The target is a bacterial NADPH-dependent FMN reductase-like domain-containing protein, or possibly one domain of it.

Target sequence: MKKVIAFGASTSSKSINKQLATFAASLIENAETEVLDLNDFLAPLYSEDEEAKGFSENVKSFKSKLDSADAFIISVAEHNGNFTSAFLNLYDWTSRLDRNIFGDKPVLLMSTSPGGRAASSAFGIAKAGFPHMGAQIVAEYSLGTFYDNFSDGKISNEEESNKLLVEVKKLQSKL

Starting minibinder sequence: HPPDWDKMTPRQKGQVEYQPILRQIQAEFQRKMAAAGSGESEEEVYAWAFPALMGAWPWFRDRVAELEREERRRRARRGGS

Co-folded model of the target and the binder:
């Protein structure tokens, strides 16, 4: 059975990116899905001093989850013009084990925000850069005005829901 | 530095210094995006922005580590006396 790993690149307890990634994963058919919460993989801020103490079980576990995937669903968040510190820190640690953290696997790249921009800057930067981390971006989706279009664990706007389903089918076609 | 700098943790101090760097990159990003009227330039601006932001992050973490080492040295001097 193929496996899809999904996560929002944020540690906010009410992460809208985690919510969107969870819904997108629920649309996957004939594959196992697992939604990660980055809060389960917290690690000290990366430094050479911390690396000298060894790799934490959280970092090893996160790497193991990424290695288990045949495809990814990732919703990126934007803080102060960059990716969230939680994601950047996990990337730092994980890349010490394997720079190709996404293993050249197919990715559905997503973004969302409360405003109409849907984190478009973070999305564009991730689209340009994630291939260097081993991401094969085969599908894309962004949801603007999150709270107007998402409730009760799903996209409430039918047109937007259908758009995401098309992109999920693209990802599935690469499994 | 802000008035309460001497009371900040190394992580907080690093964050204070990181913000202007991010604002400068964001300002340049917006300037480049506004000038991308030649068509295909938006993708090039994103390709520029990725390494710029990815370079700012190691600067931040290395600066925090430096501040942590300084704090440990200060504590060691007080504890040794």
């Amino acid at each position: 059975m193929k496996k899809v790993i999904a996560f929002g690149a944020s540690t906010s307890s009410k992460s809208i990116n985690k919510q969107l990634a969870t819904f997108a994963a629920s649309l996957i058919e004939n594959a196992e899905t697992e939604v990660l919460d980055l809060n389960d993989f917290l690690a000290p801020l990366y430094s050479e001093d911390e690396e000298a103490k060894g790799f934490s079980e959280n970092v090893k576990s996160f790497k193991s989850k990424l290695d288990s995937a045949d495809a990814f669903i990732i919703s990126v968040a934007e803080h102060n013009g960059n990716f969230t510190s939680a994601f950047l820190n996990l990337y730092d640690w994980t890349s010490r084990l394997d720079r190709n953290i996404f293993g050249d696997k197919p990715v559905l790249l997503m973004s969302t925000s409360p405003g109409g921009r849907a984190a478009s800057s973070a999305f564009g930067i991730a689209k340009a850069g994630f291939p260097h981390m081993g991401a094969q971006i085969v599908a894309e989706y962004s949801l603007g005005t999150f709270y107007d279009n998402f409730s009760d664990g799903k996209i409430s706007n039918e047109e937007e829901s259908n758009k995401l389903l098309v992109e999920v089918k693209k990802l599935q076609s690469k499994l | 530095h802000p008035p309460d700098w001497d009371k900040m943790t190394p992580r907080q101090k690093g964050q204070v210094e990181y913000q202007p760097i991010l604002r400068q990159i964001q300002a340049e990003f917006q300037r480049k995006m506004a000038a991308a009227g030649s068509g295909e330039s938006e993708e090039e601006v994103y390709a520029w922005a990725f390494p710029a932001l990815m370079g700012a992050w190691p600067w931040f973490r290395d600066r925090v580590a430096e501040l942590e080492r300084e704090e440990r040295r200060r504590r060691a001097r007080r504890g040794g006396s």

All structures and binding effects described here come from computation, not experiment.

## Mutant 1: p.Trp57Arg and p.Arg61Ile

Both changes fall in the binder's second helix. Trp57 lies against target Leu45, Ser85, Leu88 and Asn89 and hydrogen-bonds to Asp92, while Arg61 touches target Leu45 and Tyr46 and forms a salt bridge with Asp92. The mutant is predicted to bind far more weakly than the starting design. No reliable complex emerges, plausibly because a broad aromatic surface and both polar links to Asp92 go at once.

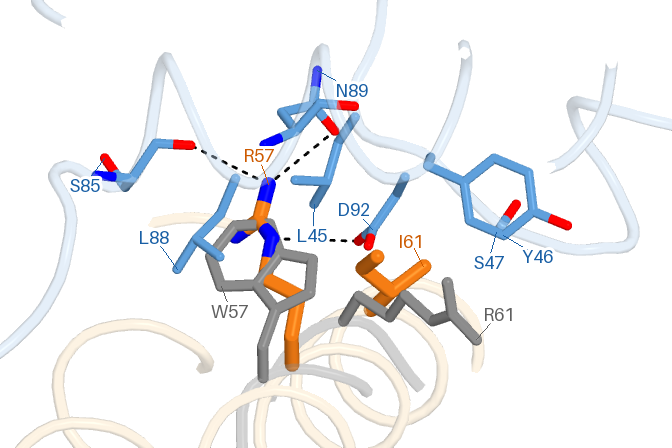
Binder changes p.Trp57Arg and p.Arg61Ile near target Leu45, Leu88 and Asp92, with old side chains gray, new ones orange and target residues blue. The close-ups each come from a single predicted structure, whose polar contacts are dashed; some don't hold up in repeat predictions, and the text doesn't count them.

## Mutant 2: p.Gln19Asn and p.Tyr46Ser

Gln19, in the binder's first helix, only grazes target Asn80. Binder Tyr46, in the second, covers target Gly124 and Ile125. Computed binding goes down, and the binder's placement becomes uncertain. Glycine leaves a flat patch on a helix that suits an aromatic ring, and serine is probably too small to cover it.

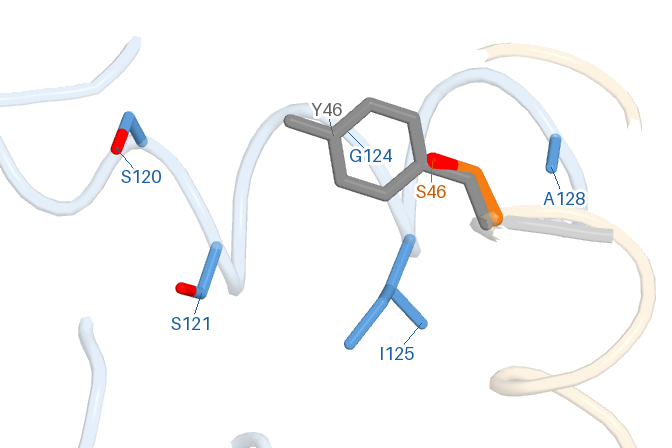
Binder change p.Tyr46Ser near target Gly124 and Ile125.

## Mutant 3: p.Ser41Thr and p.Tyr46Lys

Binder Ser41 is a loop residue without lasting target contact, and Tyr46 is the ring over target Gly124 and Ile125. The predicted effect is strongly negative. The complex cannot be modelled with confidence, perhaps because a flexible, charged lysine is a poor cover for a nonpolar patch.

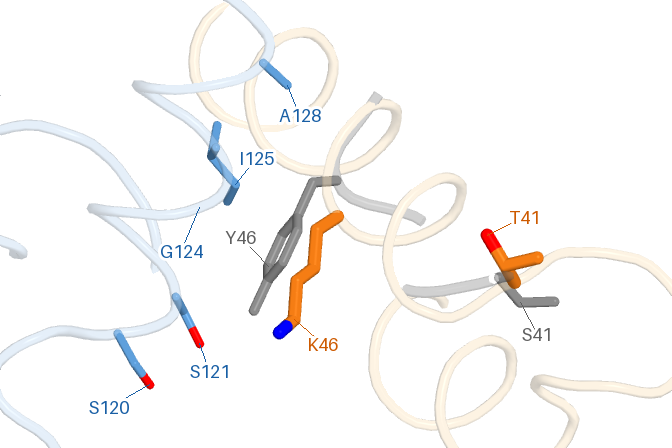
Binder changes p.Tyr46Lys and p.Ser41Thr, overlaid on the earlier design's pose, with target Gly124 and Ile125.

## Mutant 4: p.Ser38Gln and p.Pro51Phe

Neither binder Ser38, in the loop, nor Pro51, in the second helix, makes steady contact with the target. This mutant is predicted to bind far more tightly and becomes the current lead, so both changes carry forward.

Gln38 stays off the interface, but Phe51 reaches target His132. The added ring contact is a likely contributor, and removing a proline may also steady the helix. Elsewhere, binder Arg61 now sits close to the like-charged target Arg96.

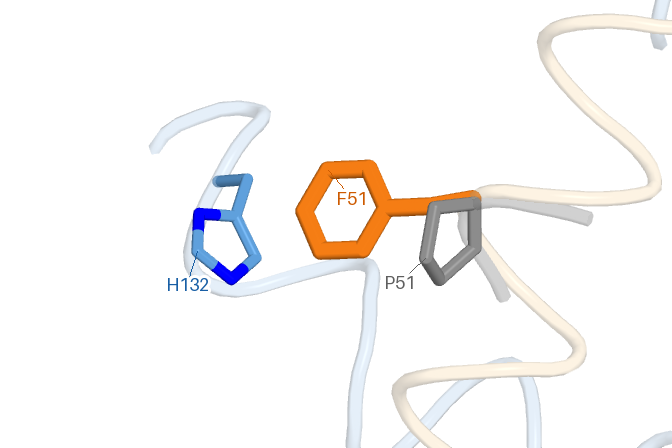
Binder change p.Pro51Phe beside target His132.

## Mutant 5: p.Phe51Gln and p.Arg61Asn

In the current lead, Phe51 rests on target His132, and Arg61 pairs with target Asp92 while touching Leu45 and Tyr46. Computed binding drops sharply. Gln51 loses His132. Asn61 still touches Leu45 and hydrogen-bonds to Asp92 and the backbone of target Tyr46, while binder Met54 shifts from target Tyr91 to Phe83. The neutral hydrogen bonds apparently cannot make up for losing the salt bridge and the ring together.

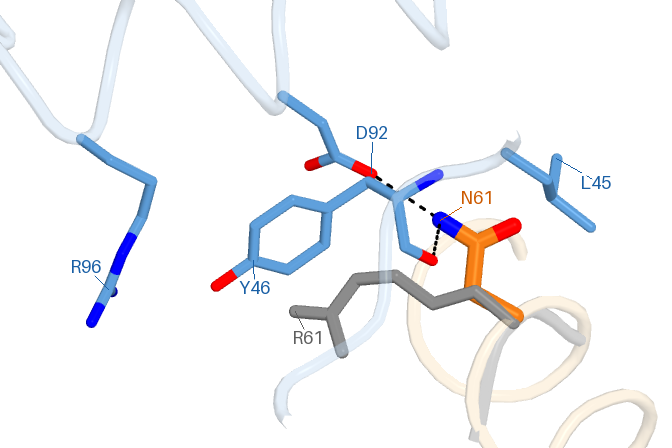
Binder change p.Arg61Asn among target Leu45, Tyr46, Asp92 and Arg96.

## Mutant 6: p.Leu53Met and p.Arg61Glu

Binder Leu53, in the second helix, sits against target Asn82 and Ile125. Arg61 bridges to target Asp92, with Arg96 nearby. The pair is predicted to be very damaging, leaving no dependable binding pose. Glutamate might suit Arg96, but it would also face the negative charge of Asp92, a likely source of repulsion. The methionine's share is unknown.

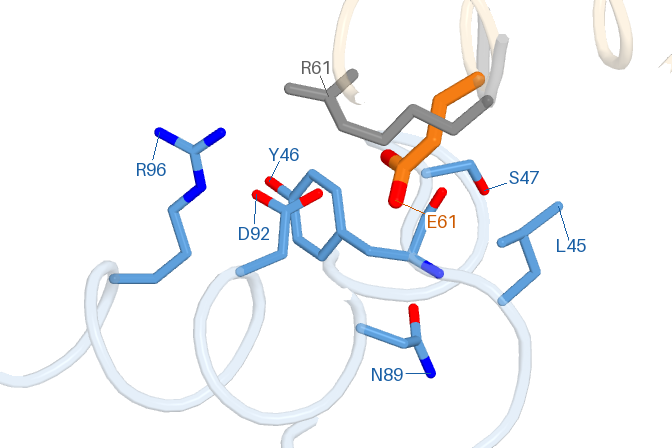
Binder change p.Arg61Glu, overlaid on the earlier design's pose, near target Asp92 and Arg96.

## Mutant 7: p.Tyr46Asp and p.Arg61Thr

These changes replace the binder's ring over target Gly124 and Ile125 and its salt bridge to target Asp92. The mutant ranks far worse than the current lead, and its position on the target is unresolved. Aspartate is costly to bury on a nonpolar surface and threonine is short and uncharged, so either could be responsible.

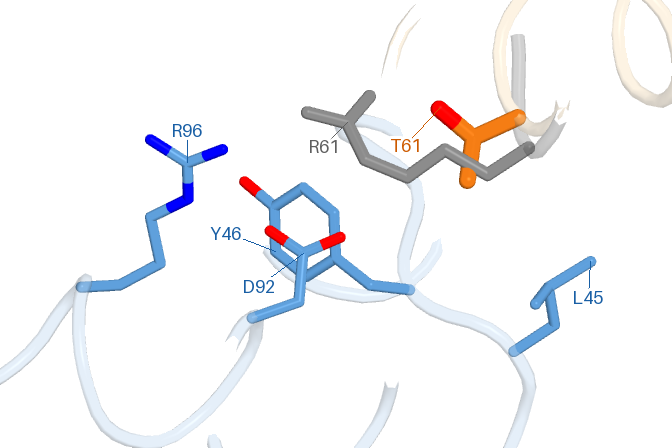
Binder change p.Arg61Thr, overlaid on the earlier design's pose, near target Leu45, Tyr46 and Asp92.

## Mutant 8: p.Tyr46Leu and p.Arg69Lys

Binder Tyr46 lies across target Gly124 and Ile125, whereas Arg69, further along the same helix, only brushes target Asp49 in the current lead. Predicted binding is much weaker, with no trustworthy pose. Since lysine keeps the charge at 69, leucine is the likelier cause, suggesting that position 46 needs a flat ring as well as hydrophobicity.

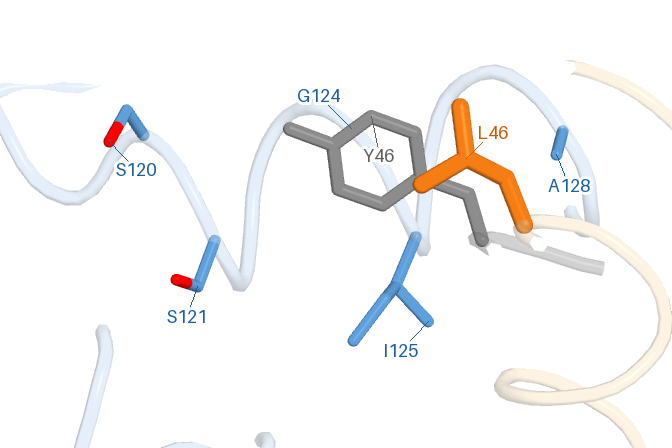
Binder change p.Tyr46Leu near target Gly124 and Ile125.

## Mutant 9: p.Tyr46Arg and p.Arg69Ile

The same binder residues change, Tyr46 over target Gly124 and Ile125 and Arg69 at the edge of target Asp49. Computed binding falls steeply, and no convincing complex forms. Arginine has a flat end, but its charge probably fits this patch poorly. Isoleucine also removes a positive charge near Asp49.

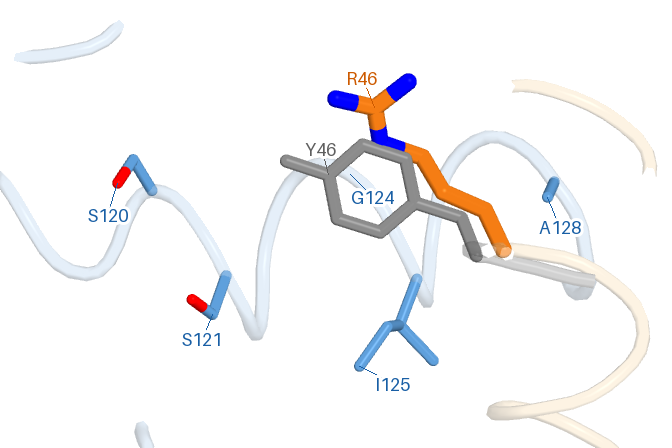
Binder change p.Tyr46Arg near target Gly124 and Ile125.

## Mutant 10: p.Trp57Gln and p.Phe60Tyr

Binder Trp57 spans target Leu45, Ser85, Leu88 and Asn89 and hydrogen-bonds to Asp92. Phe60, a helical turn away, also touches Leu45. The predicted effect is strongly negative, and the docking is uncertain. Glutamine can donate a hydrogen bond but lacks tryptophan's broad surface, which probably matters more than the hydroxyl added at 60.

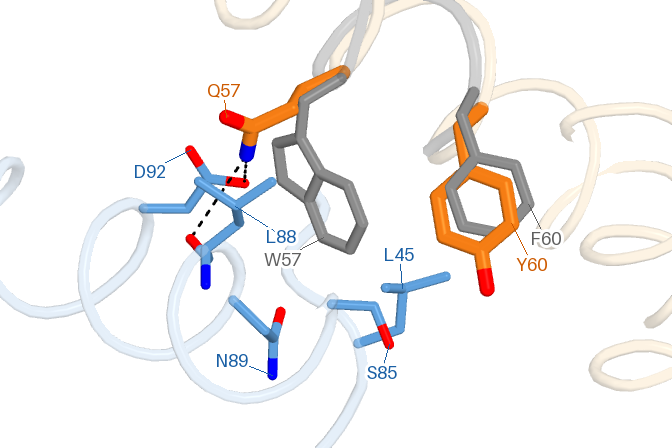
Binder changes p.Trp57Gln and p.Phe60Tyr near target Leu45, Leu88 and Asp92.

## Mutant 11: p.Phe50Trp and p.Pro58Glu

In the binder's second helix, Phe50 nestles among target Phe83, Ile125, Gly129 and Met133, while Pro58 has no stable target contact. The mutant is predicted to bind more tightly and becomes the current lead, adding both changes to Gln38 and Phe51.

Trp50 keeps the old contacts and also reaches target Phe130, while Glu58 stays clear of the target. Binder Tyr18 regains a hydrogen bond to target Asn82 seen in the starting design, Phe29 gains Ile125, and Met54 moves from Tyr91 to Phe83. Arg61 lies less snugly against Asp92 but keeps its salt bridge. A fuller pocket, a helix relieved of proline, or both could explain the gain.

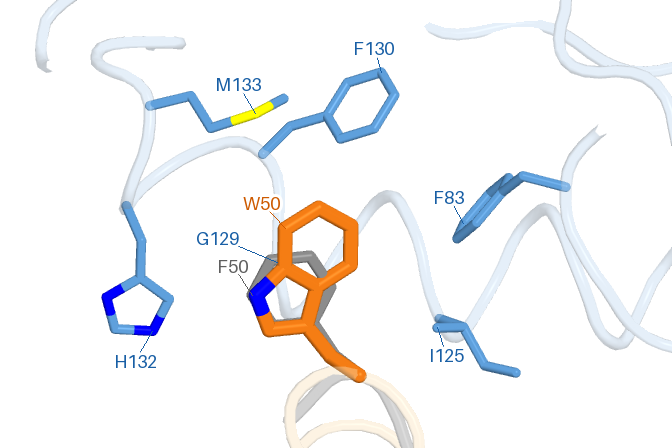
Binder change p.Phe50Trp among target Phe83, Ile125, Gly129, Phe130 and Met133.

## Mutant 12: p.Ala47Tyr and p.Phe51Gln

Binder Ala47 just grazes target Ala128, and Phe51, a turn along the helix, contacts target His132. The pair is predicted to be tolerated, ranking about level with the current lead, and is not kept. Gln51 loses His132, but Tyr47 reaches both it and Ala128, while binder Phe29 slips off target Ile125. One ring may be standing in for the other.

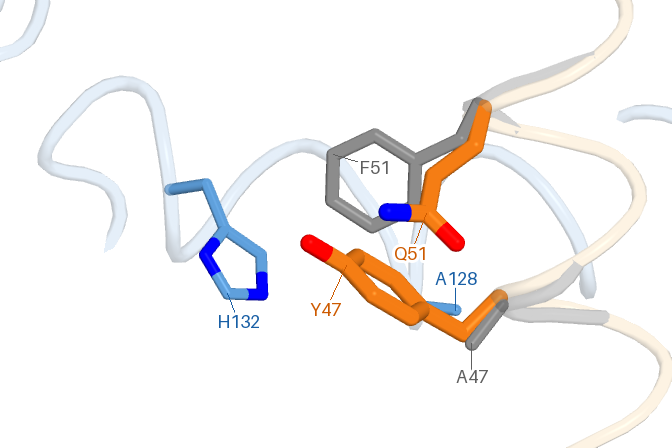
Binder changes p.Ala47Tyr and p.Phe51Gln beside target Ala128 and His132.

## Mutant 13: p.Arg61Asn and p.Ala65Ile

Binder Arg61 holds the salt bridge to target Asp92 and touches target Leu45 and Tyr46. Ala65, a turn further on, skims target Ser47. Computed binding goes down.

Asn61 hydrogen-bonds to Asp92 and the target Tyr46 backbone, Ile65 meets target Ser47 and Asp49, and binder Trp50 and Met54 pick up target Tyr91. However, binder Arg72 loses its salt bridge to Asp49. The lost charge pairs seem to outweigh the added packing.

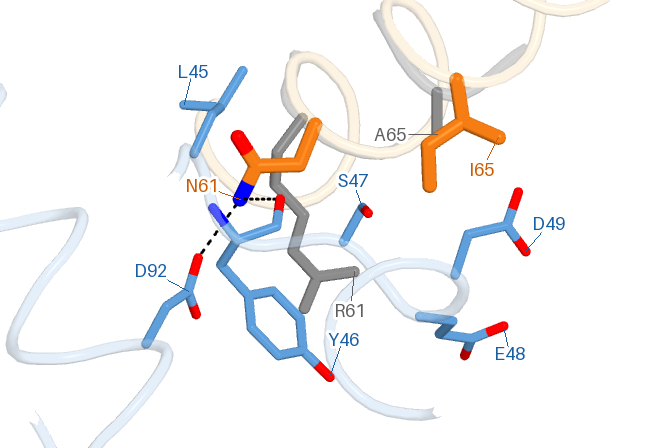
Binder changes p.Arg61Asn and p.Ala65Ile near target Tyr46, Ser47, Asp49 and Asp92.

## Mutant 14: p.Arg11Gln and p.Gln26Phe

In the binder's first helix, Arg11 leans on target Leu45, and Gln26 lightly touches target Asn80 and Gly81. Predicted binding is essentially unchanged, so the current lead stays. Gln11 still meets Leu45, suggesting that this contact needs no positive charge. Phe26 settles on Gly81, but binder Leu53 loses target Asn82, which may offset any benefit.

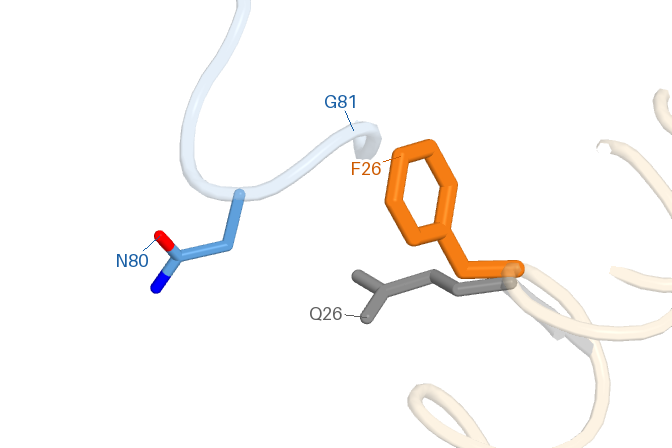
Binder change p.Gln26Phe beside target Asn80 and Gly81.

## Mutant 15: p.Trp50Phe and p.Glu66Gln

Binder Trp50, set among target Phe83, Ile125, Gly129, Phe130 and Met133, reverts to phenylalanine. Glu66, in the same helix, has no lasting target contact. The predicted effect is neutral, and neither change is kept.

Phe50 gives up only Phe130, and Gln66 remains off the interface. Binder Tyr18 loses its hydrogen bond to target Asn82, and Phe29 loses Ile125. Either ring appears adequate at 50, so the gain in mutant 11 may owe something to replacing Pro58.

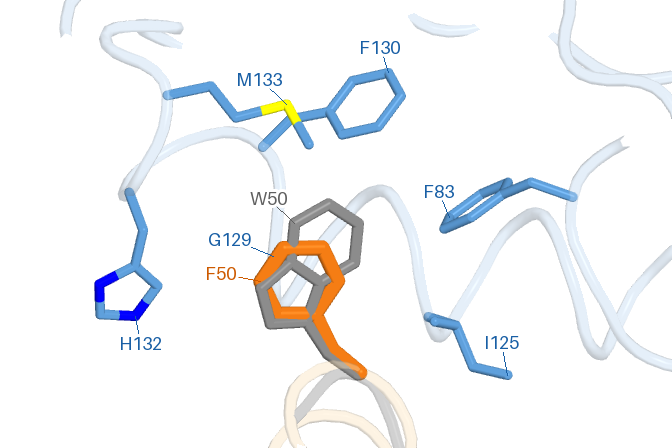
Binder change p.Trp50Phe among target Phe83, Ile125, Phe130 and Met133.

## Mutant 16: p.Arg11Asp and p.Tyr46Trp

Binder Arg11 contacts target Leu45, and binder Tyr46 covers target Gly124 and Ile125. The mutant is predicted to bind more weakly. Trp46 keeps the patch and extends to target Ser121, but binder Phe29 loses both Ser121 and Ile125. Asp11 hardly reaches Leu45, and the bond from binder Tyr18 to target Asn82 disappears. The larger ring may crowd out the first helix, though the short aspartate could also be responsible.

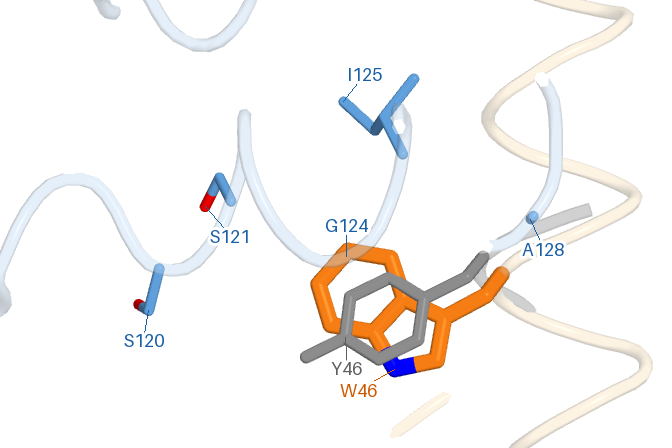
Binder change p.Tyr46Trp near target Ser121, Gly124 and Ile125.

## Mutant 17: p.Gln26Pro and p.Leu53Ile

Binder Gln26 brushes target Asn80 and Gly81, while Leu53 lies against target Asn82 and Ile125. The mutant ranks worse than the current lead. Both new residues keep those contacts, and binder Arg61 sits closer against target Asp92, but Tyr18 loses its hydrogen bond to Asn82. The contacts explain little here. Proline, and less so the branched isoleucine, may strain the helices.

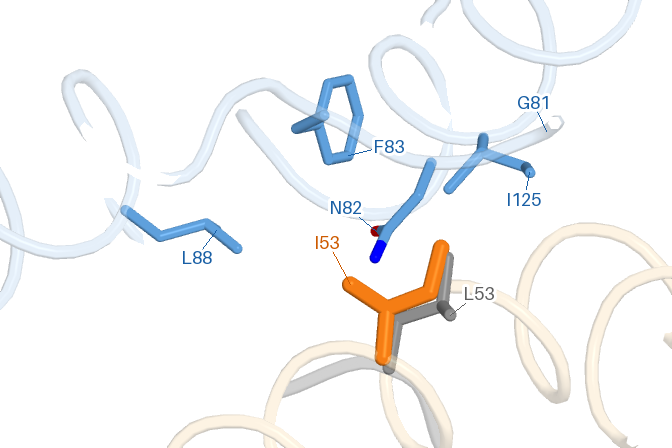
Binder change p.Leu53Ile near target Asn82 and Ile125.

## Mutant 18: p.Leu22Arg and p.Phe29Trp

Both positions are in the binder's first helix, where Leu22 grazes target Asn82 and Phe29 rests on target Ser121 and Ile125. The predicted effect is negative. Arg22 still makes only glancing contact, and Trp29 keeps Ser121 but loses Ile125.

Binder Tyr18 loses its bond to Asn82 and Met54 trades target Phe83 for Tyr91, while binder Tyr46 gains Ser121 and Arg61 moves against Asp92. The bulkier side chains may shift the first helix out of its preferred fit.

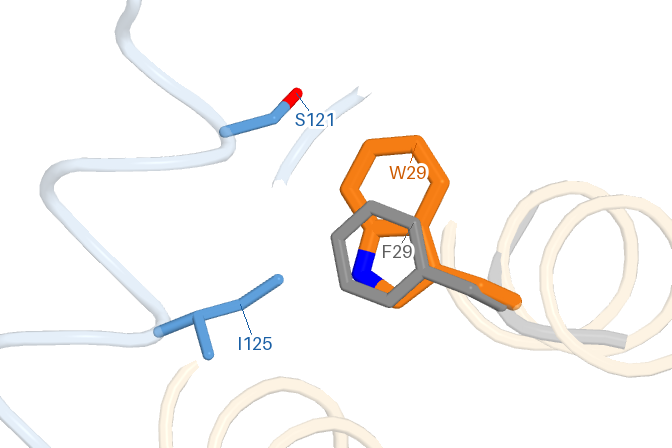
Binder change p.Phe29Trp beside target Ser121 and Ile125.

## Final design

The best design overall is mutant 11, carrying p.Ser38Gln, p.Phe50Trp, p.Pro51Phe and p.Pro58Glu. It is predicted to bind far more tightly than the starting design, with a confidently modelled interface.

Final sequence: HPPDWDKMTPRQKGQVEYQPILRQIQAEFQRKMAAAGQGESEEEVYAWAWFALMGAWEWFRDRVAELEREERRRRARRGGS

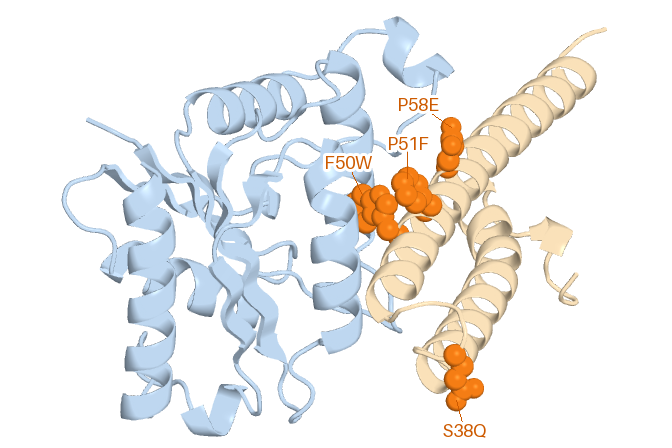
The whole final complex, with the target pale blue, the binder pale orange and side chains that differ from the start as orange spheres.

## What the target wants

Changes were made in pairs, so preferences at single positions are inferences. The predictions favor an aromatic face on the binder's second helix. That means tyrosine at 46 over target Gly124 and Ile125, tryptophan or phenylalanine at 50 between Phe83 and Met133, and tryptophan at 57 across Leu45 and Leu88, hydrogen-bonded to Asp92. They also favor a ring against target His132, supplied from 51 or possibly 47.

Binder Leu53, Met54, Phe60 and Val64 add nonpolar packing, supported from the first helix by Phe29 on target Ser121 and Ile125 and by Tyr18 bonding to Asn82. Positive charge suits the target's acidic residues, with Arg61 facing Asp92 and Arg69 and Arg72 facing Asp49.

The predictions disfavor small, aliphatic or charged residues at 46, arginine or glutamine at 57, and every replacement tried for Arg61. Tryptophan at 29 or 46 brings no computed benefit in the pairs tested, and proline within the helices appears best avoided.